The target, a DUF3788 family protein from Bacteroidia: MSKGFFTNKNSKPTDVEIIDIVGKTKDNLELLFRYLTDELRLKGELKFYGINYGWALRFNKSGKSVVSIYPHKDCLTVQIILNKSQTDFALSSGFDSKIVQTIKNTEPIHEGKWVYLTVDERTEISAIKKLVDIRIKIK

The starting design, a 72-residue minibinder: SDRYRRIREYFLELLRRVRRARARGGSESQVRAILEQALMRADSGEDPPLSSPKSAAFYKRMVEEVLARLEQ

In silico complex, binder last:
Amino acid sequence: MSKGFFTNKNSKPTDVEIIDIVGKTKDNLELLFRYLTDELRLKGELKFYGINYGWALRFNKSGKSVVSIYPHKDCLTVQIILNKSQTDFALSSGFDSKIVQTIKNTEPIHEGKWVYLTVDERTEISAIKKLVDIRIKIK
Amino acid sequence: SDRYRRIREYFLELLRRVRRARARGGSESQVRAILEQALMRADSGEDPPLSSPKSAAFYKRMVEEVLARLEQ
């Protein structure tokens, strides 16, 4: 199963199509989007890297990936890269057991863990914001 | 030449990851996902030798050639 719903390289999704597919998760998507754009002053770009991932809204800061958001049916796949220091900090930060296990079970690639989290309408979006903060603030 | 030697080392590392996945019984889809992630890695800013647009483009072209050879 792909990380995102929109797997056609030649069909970039519109905002309306994204909102429609994420359904009940749209409020959490809006909260996360507003945090990234309004508070962190980041610009999102839709990117496509292959059929196993799909179109993602990617946010960079100073030339580095901060977060990628893959819209899916009634949820999001949120991807964050955590290096060793960021991983250690996250594991000592009191995240719930599902997030902790996802981080622990992620095999690192070169210098970092490419962590993929499923976000739905019941997800406490503050946990995602905190992971984004760790990615930006911890060197 | 020296500027691209490190990029080739990154590509050889990627090919070793692909071989390891195949040796573990990985599907063609799983191999394709590793290669697609390498394209994302080139744009991630995590790898200094790939941080310039020219270096990233060179690496991505090599990865795309491998992807093109995989059966659809």

The site is a patch of strands and loops. The target's strands supply Ser65, Ile81 and Trp114, flanked by a loop running from Tyr49 to Tyr53, another carrying Ile109 and His110, and a helix bearing Arg135. The binder lays its second helix across this patch, with additional contacts from its first helix and the loop after the second. All structures and binding effects here come from computer prediction, not from laboratory tests.

The first mutant is S29D/Q30E/R32E, and its affinity is estimated to be close to that of the starting design, our initial baseline. All the edits sit early in the second helix. Asp29 gives up serine's hydrogen bond to the target's Asn52, Glu32 forms one to the same residue, and position 30 stays out of contact. One bond may simply replace the other, and the baseline stays as it is.

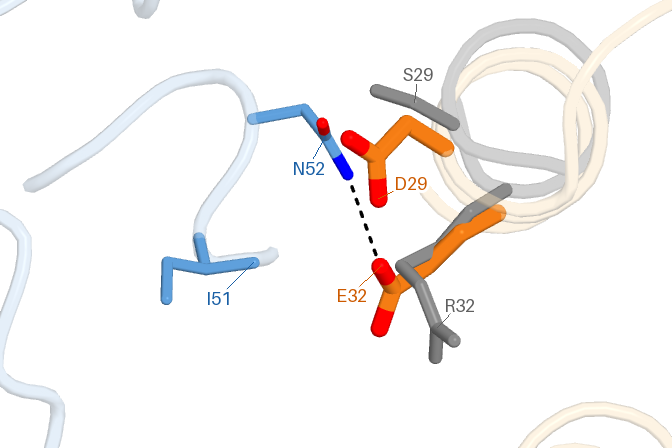
R32E and S29D near the target's Ile51 and Asn52, with old side chains in gray, new ones in orange and target residues in blue. Dashes in these pictures mark polar contacts in a single prediction; the text counts only contacts that most of the models share.

For this binder, R41Q/D43K/D47G is predicted to hinder binding severely, leaving no reliable bound structure. In the baseline, Arg41 hydrogen-bonds to the target's His110 and lies against Trp114, Asp43 hydrogen-bonds to the target's Tyr49, and Asp47 only grazes His110. Shortening residue 41 or reversing the charge at 43 could each be costly.

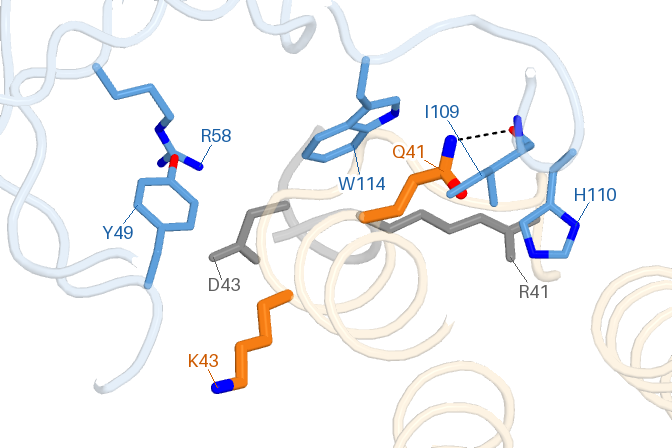
R41Q and D43K with the target's Tyr49, Arg58, His110 and Trp114.

With S29N/R32K/E36R, the modelled interaction is badly undermined and the binder's placement becomes uncertain. The binder's Glu36 normally nestles against the target's Tyr49–Tyr53 loop, hydrogen-bonding to the backbone of Ile51 and Asn52. A carboxylate is well suited to accepting bonds from backbone NH groups, whereas arginine is a donor. That makes E36R the likeliest culprit.

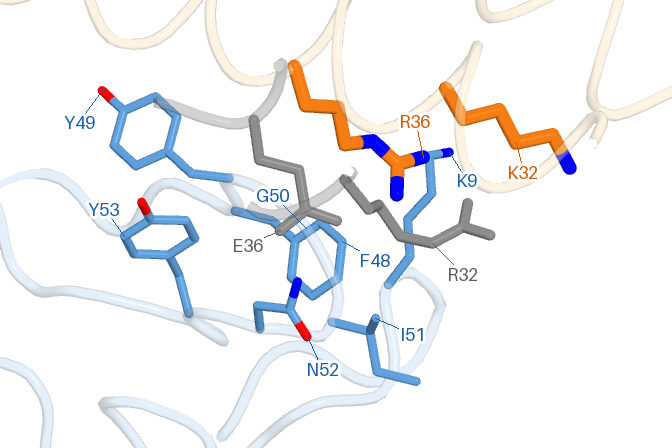
E36R and R32K beside the target's loop from Tyr49 to Tyr53.

S29Y/A33H/E36V is expected to make the binder far less potent, and no dependable complex emerges. Valine cannot reproduce Glu36's hydrogen bonds. The binder's Ala33 also sits close to the target, touching Asn52 and bonding through its backbone to Tyr53, so histidine may crowd that spot.

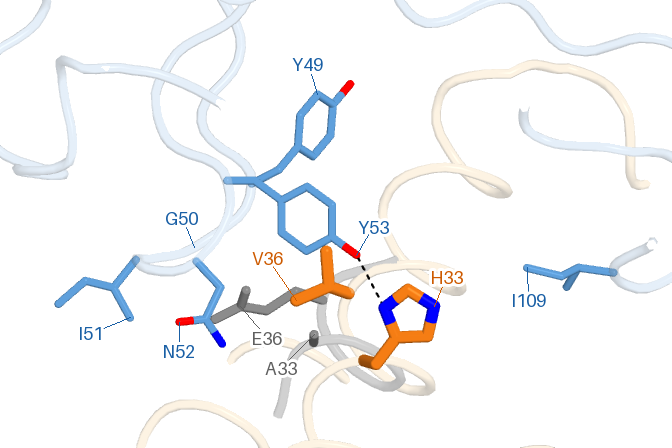
E36V and A33H with the target's Tyr49, Ile51, Asn52 and Tyr53.

The E36D/L39I/M40Y mutant's affinity is estimated to be far below the baseline's, with no trustworthy docking. The binder's Leu39 rests on the target's Tyr49, while its Met40 fits among Tyr49, Tyr53 and Trp114. Flexible methionine can mold itself to aromatic rings in a way rigid tyrosine may not. Aspartate, meanwhile, keeps the charge at 36 but shortens its reach.

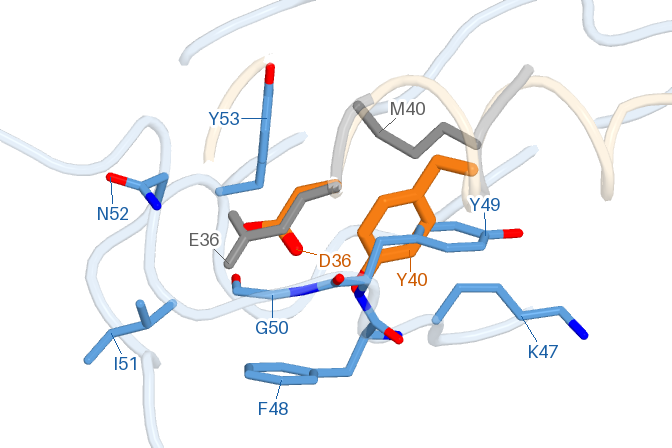
M40Y and E36D, overlaid on the baseline's pose, near the target's Tyr49, Asn52 and Tyr53.

Y10F/Q37R/M40H is predicted to hinder binding greatly, and the model cannot settle on a placement. Phenylalanine lacks the hydroxyl with which Tyr10, in the first helix, bonds to the target's His110. Arginine puts a charge where Gln37 lay against the target's Ile109 and Trp114, and histidine puts a polar ring in Met40's aromatic niche. The blame cannot be divided among them.

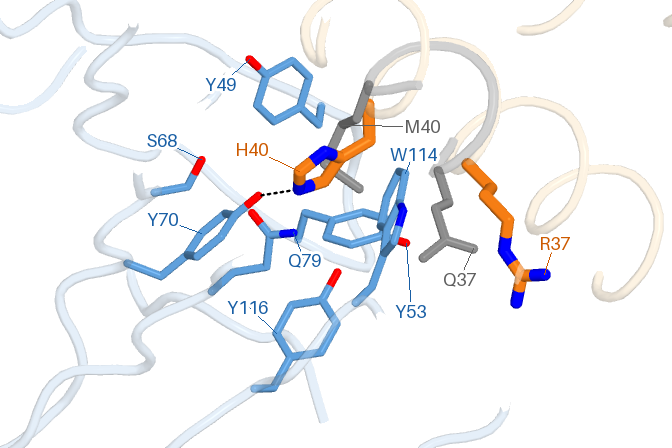
M40H and Q37R with the target's Tyr49, Tyr53, Tyr70 and Trp114.

Under A33I/E36H/E46Y, the computed interaction is heavily undermined and has no well-defined geometry. Besides enlarging Ala33 and replacing Glu36, this mutant removes Glu46, a binder loop residue that touches the target's Ile81 and forms a salt bridge with Arg135. Losing an acid at each end of the interface plausibly leaves the helix poorly anchored.

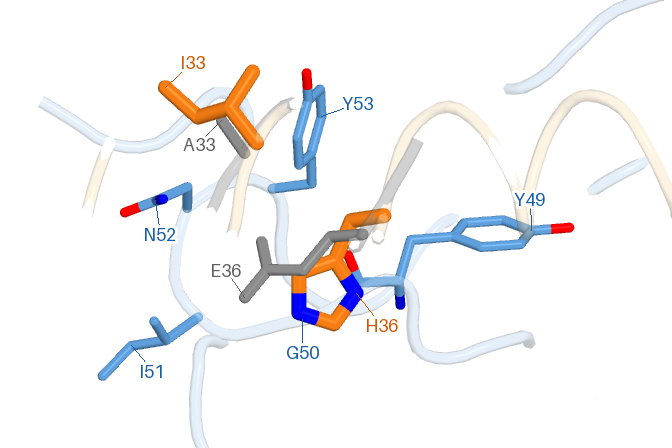
E36H and A33I against the target's Tyr49–Tyr53 loop.

Y10H/R17M/S29N is expected to leave the binder about as potent as the baseline. His10 loses the bond to the target's His110, Met17 drops arginine's faint touch on Ile109, and Asn29 keeps a hydrogen bond to Asn52. The binder's Gln37 also slips off the target's Trp114. These first-helix contacts appear dispensable here, but the edits bring no gain and are not kept.

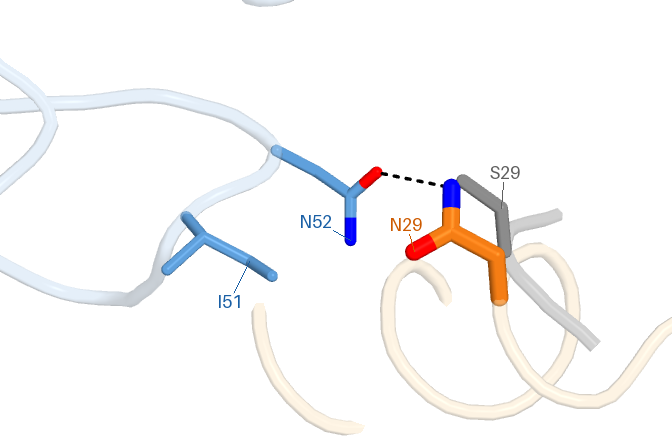
S29N next to the target's Ile51 and Asn52.

For Y10N/S44W/E46M, estimated affinity is much lower than the baseline's, and the bound arrangement is unresolved. The binder's Ser44, at the end of the second helix, touches the target's Trp114 and makes a backbone-to-backbone hydrogen bond with Ser65. So close an approach probably leaves little room for tryptophan, and methionine at 46 cannot form a salt bridge.

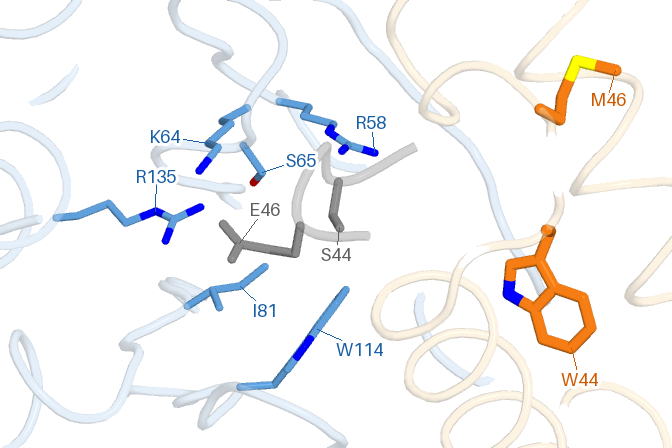
S44W and E46M, overlaid on the baseline's pose, with the target's Ser65, Ile81, Trp114 and Arg135.

R17D/E36D/R41M hinders predicted binding, though the binder still docks. Asp36 touches the target's Tyr49 and Tyr53 but loses the hydrogen bonds to Ile51 and Asn52, suggesting that the right charge is not enough without glutamate's length. Met41 still lies on the target's His110 and Trp114, minus the hydrogen bond, and Asp17 makes no lasting contact. New bonds elsewhere, from the binder's Gln37 to Tyr53 and its Asp47 to the backbone of Glu111, do not make up the difference.

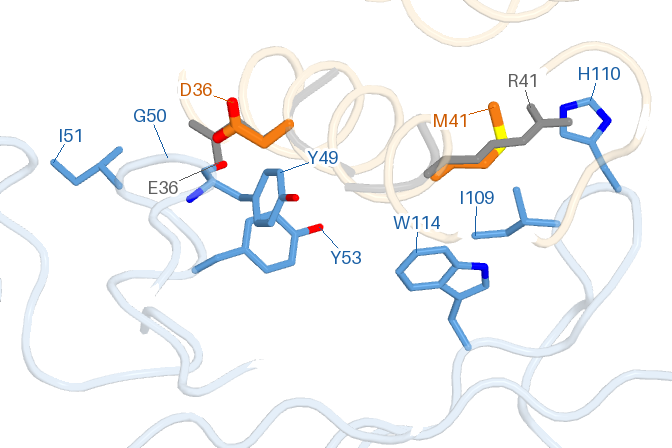
E36D and R41M with the target's Tyr49, Tyr53, His110 and Trp114.

With Y10V/S29N/V31L, the modelled interaction is reinforced, and this mutant becomes the baseline. The contacts do not explain why. Val10 loses the bond to the target's His110, Asn29 only brushes Asn52, and position 31 has no lasting target contact before or after. Valine and leucine might improve the binder's own packing, but that is conjecture.

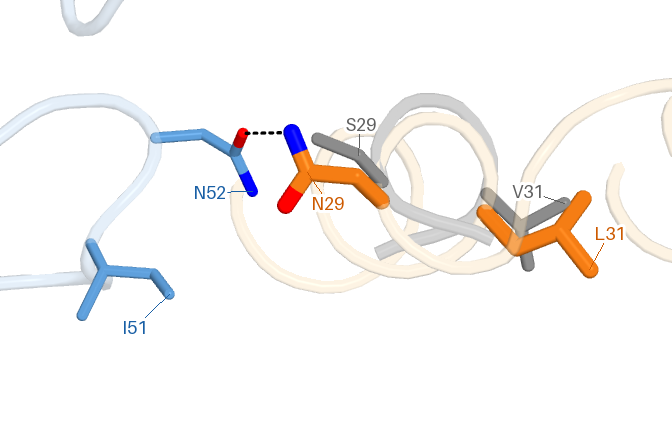
S29N and V31L, shown with the target's Ile51 and Asn52.

E13V/Q37N/L39I is expected to make the binder much less potent than this new baseline. Gln37 had rested on the target's Trp114, but the shorter asparagine only skims that ring, Tyr53 and Ile109. Val13 loses a light touch on the target's His110, while Ile39 still meets Tyr49. Lost reach at 37 may matter, as may the addition of two beta-branched residues, which suit helices less well.

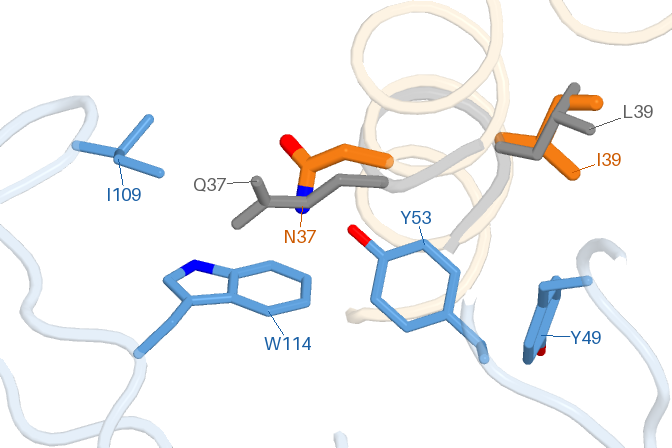
Q37N and L39I with the target's Tyr49, Tyr53, Ile109 and Trp114.

The M40F/R41K/E46G mutant's affinity is estimated to be far lower than the baseline's, with no convincing bound structure. Phenylalanine keeps position 40 hydrophobic but changes its shape, and lysine lacks the flat end that Arg41 can lay against the target's His110 and Trp114. Glycine erases Glu46's side chain, which in this baseline pairs with the target's Lys64 as well as Arg135.

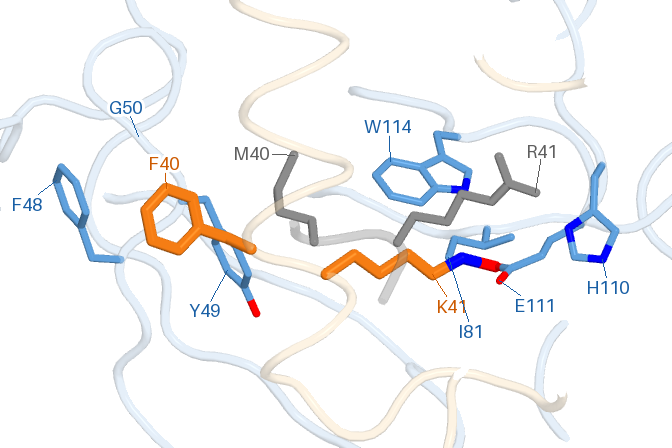
M40F and R41K with the target's Tyr49, His110 and Trp114.

N29S/S44D/L70M is predicted to hinder binding sharply. Ser29 regains its hydrogen bond to the target's Asn52, and position 70, in the third helix, stays off the interface. Asp44 keeps the backbone bond to the target's Ser65 but now presses on Ser65 and Ile81 instead of Trp114. Forcing a larger, charged group into this tight spot is a plausible cause.

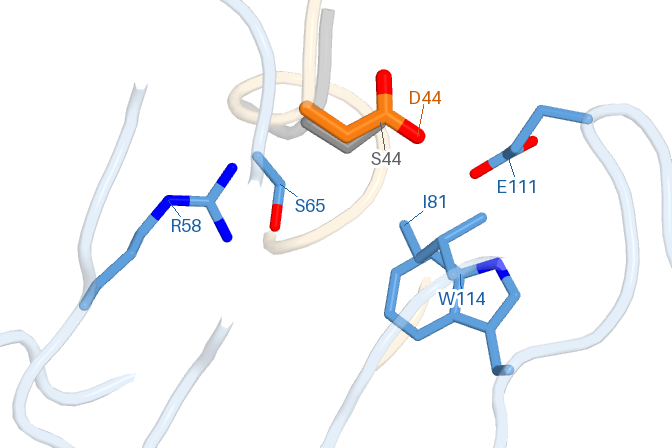
S44D among the target's Arg58, Ser65, Ile81 and Trp114.

With E13Q/R17T/N29H, the computed interaction is undermined. His29 gains a hydrogen bond to the target's Asn52, and Gln13 grazes His110 much as glutamate did. Thr17, however, loses the contact with the target's Ile109, which Arg17 makes more firmly in this baseline. That loss may contribute, and an extra bond at position 29 is evidently no guarantee of improvement.

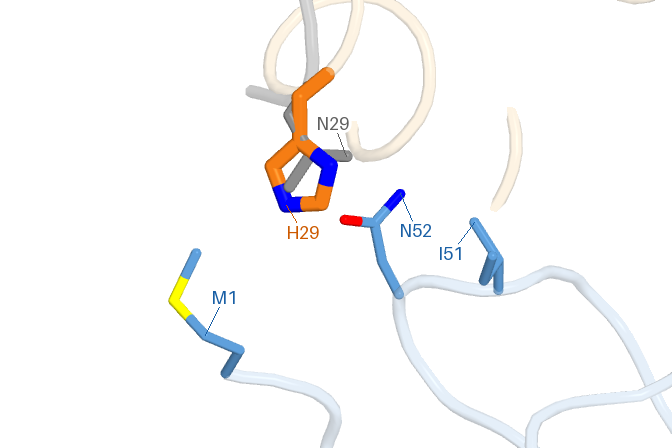
N29H near the target's Ile51 and Asn52.

E36Y/M40E/E46L is expected to make the binder far less potent, and its position on the target is left in doubt. Tyrosine replaces the carboxylate that grips the target's Ile51 and Asn52, a charge lands among the target's aromatic rings, and leucine cannot pair with Lys64 or Arg135. Each edit looks mismatched to its surroundings.

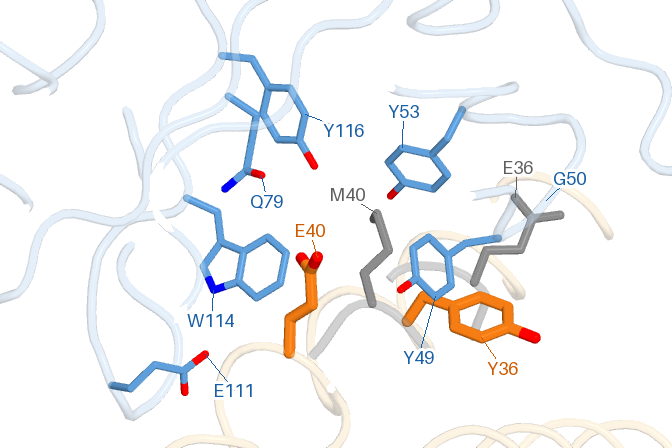
E36Y and M40E, overlaid on the baseline's pose, with the target's Tyr49, Tyr53 and Trp114.

The R32Q/R41Y/P49V mutant's affinity is estimated to be higher than the baseline's, and its edits are kept. Tyr41 lies against the target's His110 and Trp114, as arginine did, and its broad ring may complement theirs better. Gln32 only brushes the target's Ile51 and Asn52, where Arg32 had leaned on Ile51, and the binder's loop position 49 has no steady target contact either way. R41Y is the most obvious explanation, but it was never tried alone.

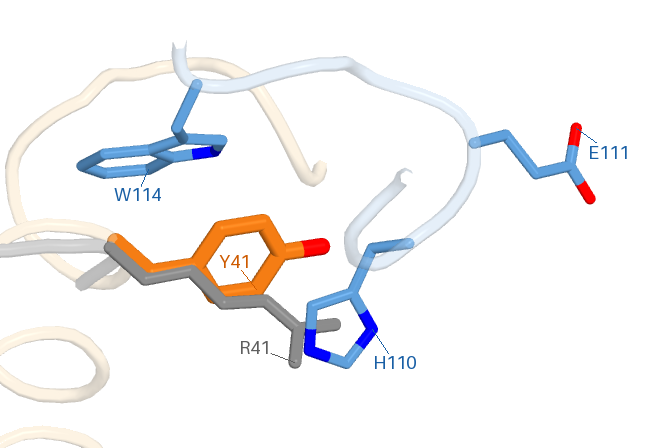
R41Y with the target's His110, Glu111 and Trp114.

That mutant is the best design overall. It carries Y10V/S29N/V31L/R32Q/R41Y/P49V, has a confidently modelled interface and is predicted to bind far better than the starting design.

Its sequence: SDRYRRIREVFLELLRRVRRARARGGSENQLQAILEQALMYADSGEDPVLSSPKSAAFYKRMVEEVLARLEQ

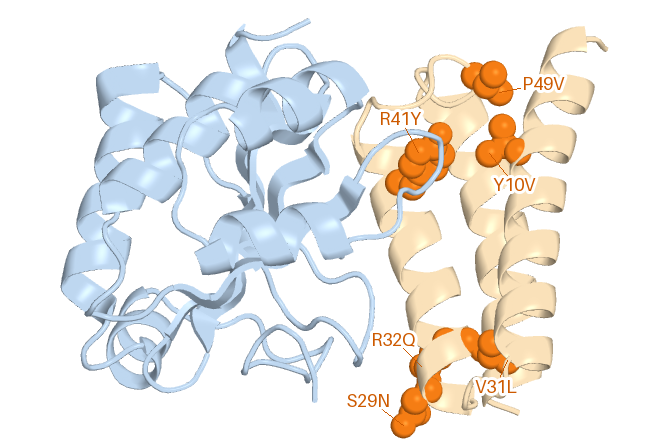
The final complex, with the target in pale blue, the binder in pale orange and side chains that differ from the start as orange spheres.

Because every mutant combines edits, the lessons for single positions are inferences. The predictions favor a helix held by an acid toward each end: Glu36, long enough to bond to the backbone of the target's Ile51 and Asn52, and Glu46 in the following loop, paired with the target's Arg135. Between them, they favor flexible, hydrophobic Met40 among the target's Tyr49, Tyr53 and Trp114, and a flat side chain such as tyrosine at 41 against His110 and Trp114. Binder positions 33 and 44 seem best kept small, where the backbone approaches the target's Tyr53 and Ser65. The binder's Gln37 and Leu39 add packing, while its Asp43 bonds to the target's Tyr49 and, in the final design, pairs with Arg58.

The predictions argue against shortening or replacing Glu36, neutralizing Glu46, putting a ring or charge at 40, and enlarging 33 or 44. Binder positions 10, 29 and 32 are more forgiving, and the modelled gains come without any added hydrogen bonds from them.